Engineer: A tryptophan sits among the leucines and histidines of this site on TsaE, a bacterial tRNA threonylcarbamoyladenosine biosynthesis protein.

The target is: MASASNGWRRPAISTSVDTSSVEETHELGRRLGSALKAGDVVGLEGDLGTGKTELVRGIAEALEVTGSVHSPTFVLHHRYQGRLPIEHFDLYRLEGMAWVDTGLDEPAPDAVTLIEWPERAGVLNAWATTLIRLTSRSANQRRLTLVRGPDRVREVFEHAPRD

The starting nanobody is: EVQLVESGGGLVQPGRSLTLSCAASGFTSNPNFMGWYRQAPGKQRELVAAIIPFLIAVADSVKGRFTISRDNAKNSIYLQMNSLRPEDTALYYCAIELYEEVGGGDPESYLYWGQGTQVTVSS

Predicted structure:
């Protein structure tokens, strides 16, 4: 039931942006990164190959990260330093693993947190202040849907360039 | 030089417990990731337990039996293994990840491994 569903409530208004290339997805990431603030938690849902990591690269660029940005493959988590710290989780491999509540229930208030596959760790999914769903439409076309987010993020999606 | 030295492995009977330790040295930054992996003969190395910011994760196959922990003062990580089973027999590796500049370039993520400690669970 709960907050992302159901019953008597009107559906949240969703905003979608279509991208036709890796470069367009990257540019949306830059615009998103410019709108993010310390304490923001961005969840990225979508299957492999839908552009989550490229969006993260755009966000990191806007936050002035100078080092390499890769999806974590073995380690679940990377930390980058830009003008804000970035906590980057990729929970793809958490399938087959259970998480344990550590009693640390807050995101890092001085960082931006980016979570790929947030649905695999419910506590991290609940922290998401912004939730974006990515789907593949073709080899080079992606749809990015803002499921929830603050107005400053919603404005990025509402004013995204269209062909 | 980053060094990870595992200890605490051995031969134990099923149902018994072991504590693995990993002493880490040679870095000043906080690790992004700390974890234990294992590799049984003929199998791929698999993640067993991890500490990352805000989250401890354990493999489903060891949930409720294995616990990972960290002692920041000693710069050490531990794996408490209870109720050991023959299928837990493996070479256990400690791993950490640092995000750092090595060799003068831009910062990169580097995953470091120890040599491993053998755990054998047999009657």

Analyst: Every structure and outcome here is computed rather than measured. Numbering runs sequentially along each chain. The binder's CDR2 pairs backbone to backbone with the target on either side of that tryptophan, Trp99, while CDR1 and CDR3 meet the stretch around target His77 and His78.

Engineer: With Ala57Phe and Tyr99Gln, would the binder hold on more firmly?

Analyst: Yes, the prediction is firmer binding, and this mutant becomes the current lead. Where alanine only grazed the target, Phe57 rests against its Leu94, Met97, Ala98, Trp99 and Ala121, plausibly filling a hydrophobic hollow. Binder Gln99 gives up target Tyr80 but hydrogen-bonds to the Arg79 backbone. Either substitution could be responsible.

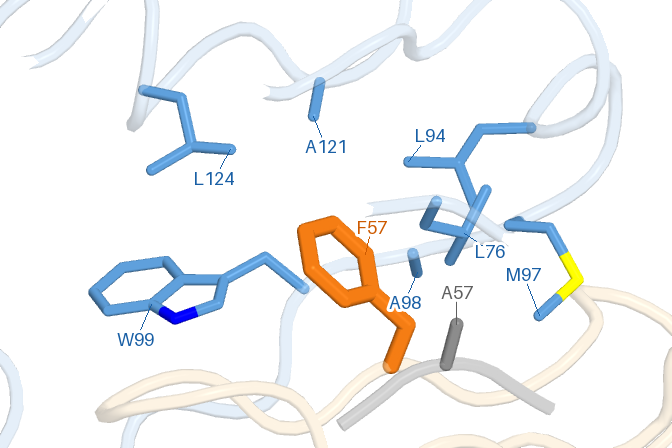
Ala57Phe, with the old side chain gray, the new one orange, and target residues including Leu94, Met97 and Trp99 blue. These views use one predicted model apiece and draw its polar contacts as dashes; the description keeps to bonds found in a majority of the models.

Engineer: Following Phe57Leu and Asp106Tyr, how does the binder compare with the current lead?

Analyst: It is predicted to bind far worse. The mutant cannot be placed reliably on the target, so contacts offer no explanation, and the two substitutions cannot be judged separately.

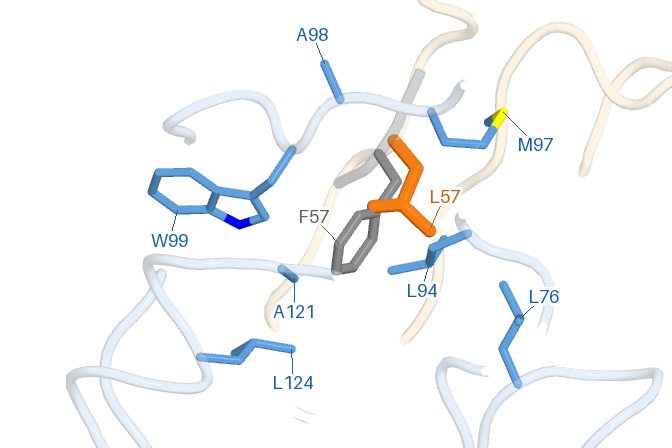
Phe57Leu beside target Leu94, Met97 and Trp99.

Engineer: Does Pro107Thr help or harm?

Analyst: It helps predicted binding and is carried forward. The CDR3 proline only brushed target Gly67, whereas threonine hydrogen-bonds to target His78. Binder Asp106 also gains a bond to target Ser68, and binder Asn30 one to target Arg79. A freer, more polar loop probably suits this polar patch.

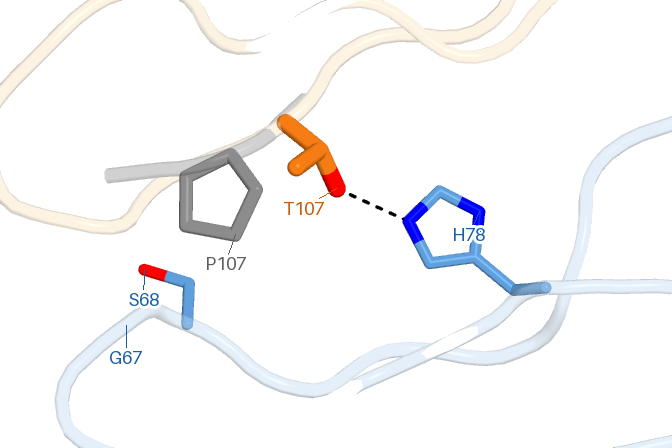
Pro107Thr with target Gly67, Ser68 and His78.

Engineer: Does Ile56Leu do anything to binding at all?

Analyst: Not really: it is modelled as neutral, so the current lead stands. The side chain shifts from target Val100 to Thr102, but the backbone hydrogen bond with Val100 persists and may be what matters.

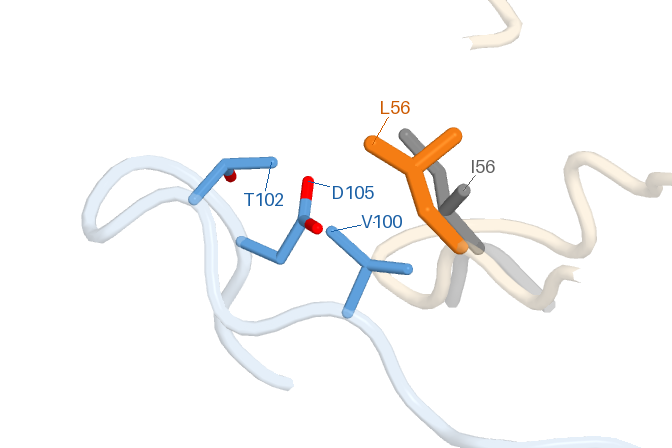
Ile56Leu near target Val100, Thr102 and Asp105.

Engineer: Does the Val58His mutant bind less or more avidly?

Analyst: Far less avidly, by prediction. Histidine keeps the backbone bond with target Ala98 but loses valine's contact with target Val100, and binder Phe57 slips off Ala98. A compact, beta-branched side chain may fit this strand-like pairing better than a ring.

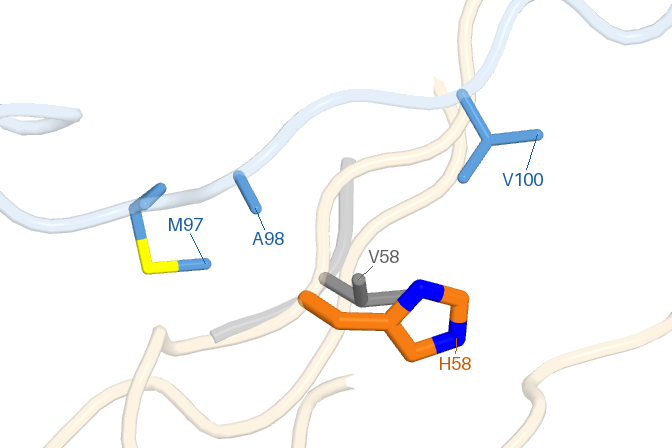
Val58His with target Met97, Ala98 and Val100.

Engineer: Would Asn32Leu give a firmer hold?

Analyst: No, a weaker one is expected. Leucine lies against target His77 and Arg79 and bonds to His77 through its own backbone, but it cannot replace asparagine's side-chain bond to the His77 backbone. Binder Asn30 also loses its bond to Arg79. Added packing seems a poor exchange for those polar links.

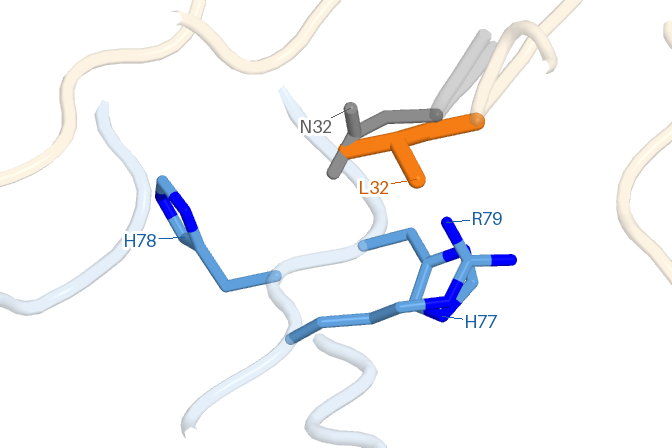
Asn32Leu beside target His77, His78 and Arg79.

Engineer: How does Pro53Gly compare with the current lead?

Analyst: It binds better in the prediction and takes over as lead. Glycine largely gives up proline's contact with target His77, but binder Ile52 now reaches target Leu94, and binder Leu55 and Phe57 reach target Leu91. Removing the rigid ring probably lets CDR2 settle onto the hydrophobic surface.

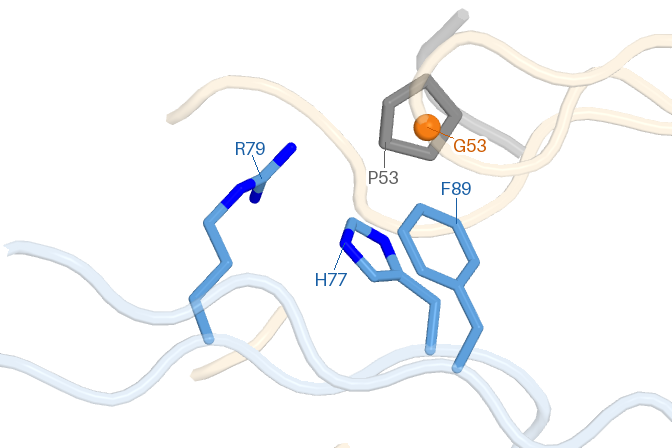
Pro53Gly with target His77, Arg79 and Phe89.

Engineer: Tell me plainly whether Phe57Pro helps or harms.

Analyst: It harms predicted binding greatly. Proline retains target Leu94 and Met97 but loses Leu91, Ala98, Trp99 and Ala121. This substitution comes alone, so it implicates position 57 directly, though proline's backbone constraint may add to the cost of losing the aromatic ring.

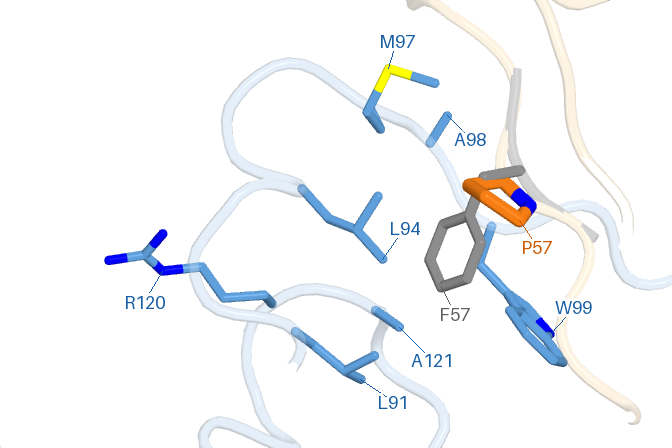
Phe57Pro among target Leu91, Leu94, Met97 and Trp99.

Engineer: Do Asn32Ser and Phe57Val together change binding?

Analyst: Yes, they are computed to weaken it. Serine stays against target His77 but lacks asparagine's bond to that residue's backbone. Valine falls short of target Leu91, Trp99 and Ala121. Both side chains are shorter, and either loss of reach could matter.

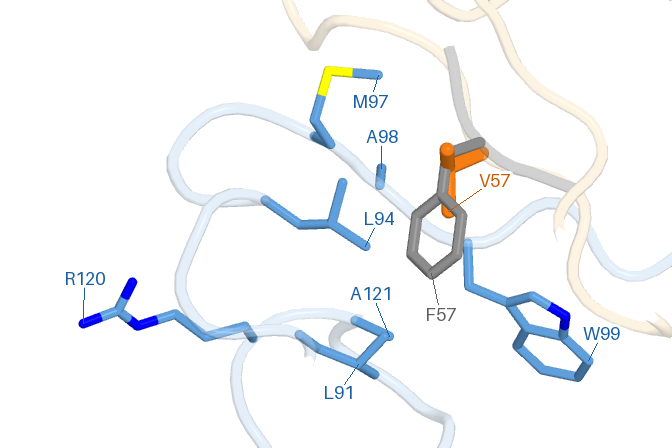
Phe57Val with target Leu91, Trp99 and Ala121.

Engineer: Is Phe57Val with Thr107Ile less or more avid than the current lead?

Analyst: Less avid, as modelled. Valine keeps only target Leu94 and Met97. Isoleucine, having no hydroxyl, trades the hydrogen bond to target His78 for contact with Tyr80, and binder Gln99 loses its His78 bond too. The cost could arise at either patch.

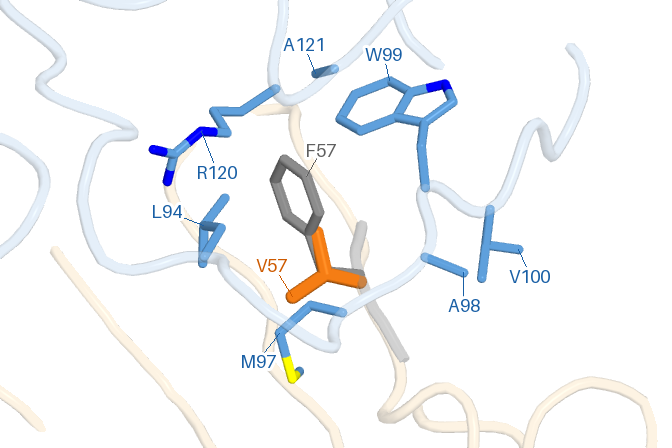
Phe57Val beside target Leu94, Met97 and Ala98.

Engineer: Would the binder grip more firmly with Val58Trp?

Analyst: No, its predicted grip is far weaker. The bond with target Ala98 and the contact with Val100 both survive, so local contacts don't explain it. The bulky ring may displace the binder, whose Asn32, Phe33 and Ile52 lose packing against target His77, Leu76 and Leu94 respectively. A new salt bridge from binder Arg70 to target Asp105 evidently fails to compensate.

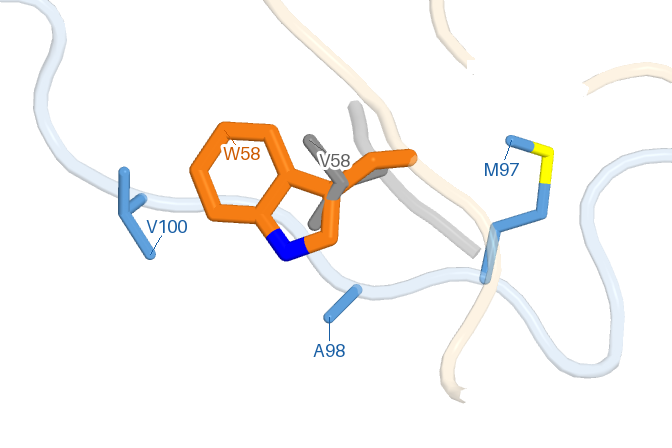
Val58Trp near target Met97, Ala98 and Val100.

Engineer: How does Ile56Leu compare now that the current lead carries Gly53?

Analyst: Predicted binding is comparable, and the substitution is not kept. Leucine again loses side-chain contact with target Val100 while preserving the backbone bond, which suggests that either isomer serves.

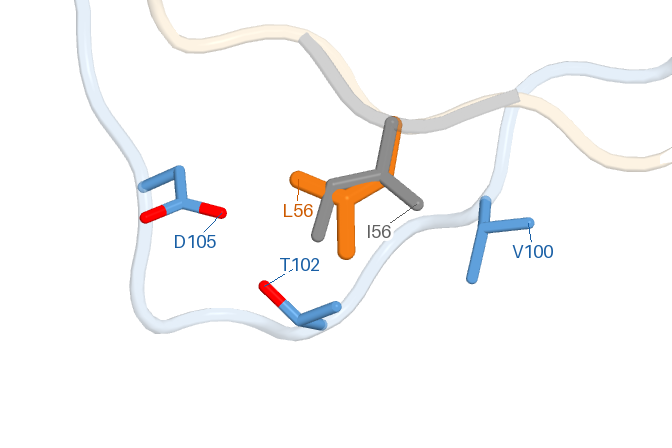
Ile56Leu with target Val100, Thr102 and Asp105.

Engineer: Does Phe57Val with Glu97Ile help or harm?

Analyst: The pair is expected to harm binding. Binder Ile97 rests on target Val75, which glutamate scarcely reached, but valine again misses target Leu91, Trp99 and Ala121. Every mutant carrying Phe57Val has fallen behind, which casts suspicion on it without isolating it.

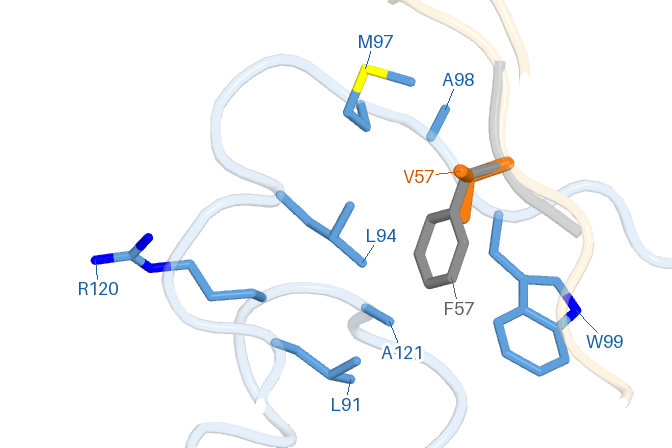
Phe57Val among target Leu91, Met97, Trp99 and Ala121.

Engineer: Do Gln99Tyr and Asp106Lys have any effect?

Analyst: Yes, they sharply weaken computed binding. Tyrosine touches target His78 but loses glutamine's hydrogen bonds to His78 and the Arg79 backbone. Lysine finds no lasting partner, whereas aspartate bonded to both the side chain and backbone of target Ser68. Together they appear to dismantle much of CDR3's polar network.

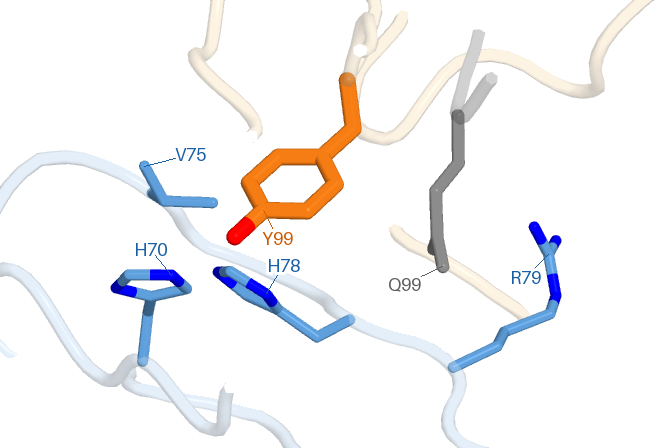
Gln99Tyr beside target Val75, His78 and Arg79.

Engineer: Does the Ala59Lys mutant bind less or more avidly?

Analyst: About equally, by prediction, so the current lead is unchanged. Both residues merely skim target Gly96 and Met97, and the lysine probably extends into solvent.

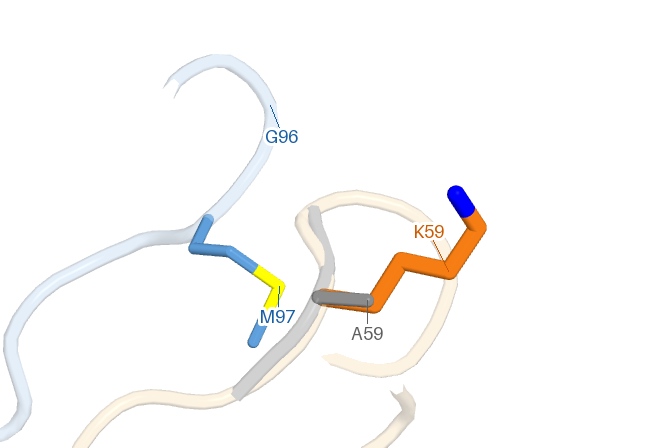
Ala59Lys near target Gly96 and Met97.

Engineer: Would Ile56Leu with Leu111Lys hold the target more firmly?

Analyst: Yes, the modelled hold is firmer, and both are kept. Binder Leu56 retains its backbone bond with target Val100, and position 111 has no stable target contact before or after. Since Ile56Leu alone was neutral on this same lead, the gain points to Leu111Lys or the combination, but the contacts don't reveal why.

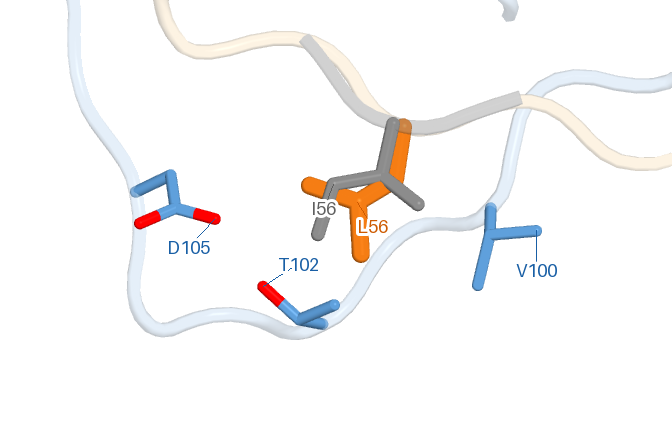
Ile56Leu beside target Val100, Thr102 and Asp105.

Engineer: After Phe57Leu and Gln99Leu, how does the binder compare?

Analyst: It is predicted to bind far worse. Binder Leu57 still reaches target Trp99 but loses Leu91 and Leu94. Binder Leu99 lies against target Val75 and His78 without glutamine's hydrogen bonds, and CDR1 loses backbone bonds to target His77 and Arg79. Hydrophobic character alone seems insufficient, though the blame cannot be divided.

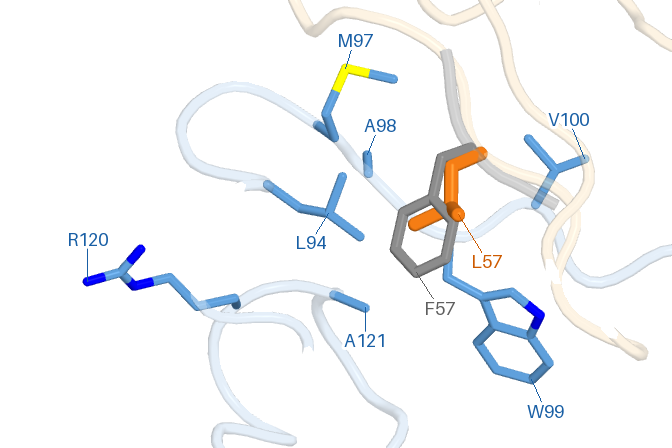
Phe57Leu with target Leu94, Met97, Trp99 and Ala121.

Engineer: Which design is best overall?

Analyst: The one carrying Pro53Gly, Ile56Leu, Ala57Phe, Tyr99Gln, Pro107Thr and Leu111Lys, which is predicted to bind far better than the start.

Its sequence is: EVQLVESGGGLVQPGRSLTLSCAASGFTSNPNFMGWYRQAPGKQRELVAAIIGFLLFVADSVKGRFTISRDNAKNSIYLQMNSLRPEDTALYYCAIELQEEVGGGDTESYKYWGQGTQVTVSS

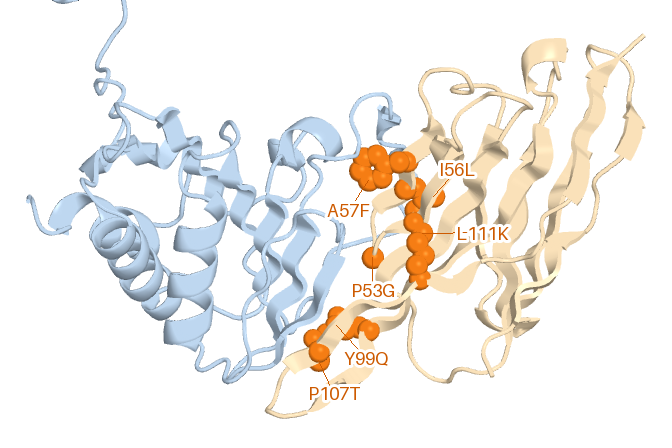
The final complex, with the target pale blue, the binder pale orange, and side chains that differ from the start as orange spheres.

Engineer: What does this target want from a binder?

Analyst: The predictions favor a hydrophobic CDR2 flanked by polar contacts. In CDR2, that means phenylalanine at 57, spanning target Leu91, Leu94, Met97 and Trp99, with compact valine at 58 and flexible glycine at 53. Binder Ile52, Phe54 and Leu55 cover the area around target Phe89, although they were never varied. Backbone bonds from binder positions 56, 58 and 60 align the segment.

Around target Ser68, His77, His78 and Arg79, the predictions favor hydrogen-bonding side chains: binder Asn32, Gln99, Asp106 and Thr107, with the clearest evidence at 32 and 107. Leucine at 56 and lysine at 59 are tolerated, and lysine at 111 is favored alongside Leu56. The predictions argue against smaller side chains at 57, bulky rings at 58, and trading the polar patch's hydrogen bonds for hydrophobic contact.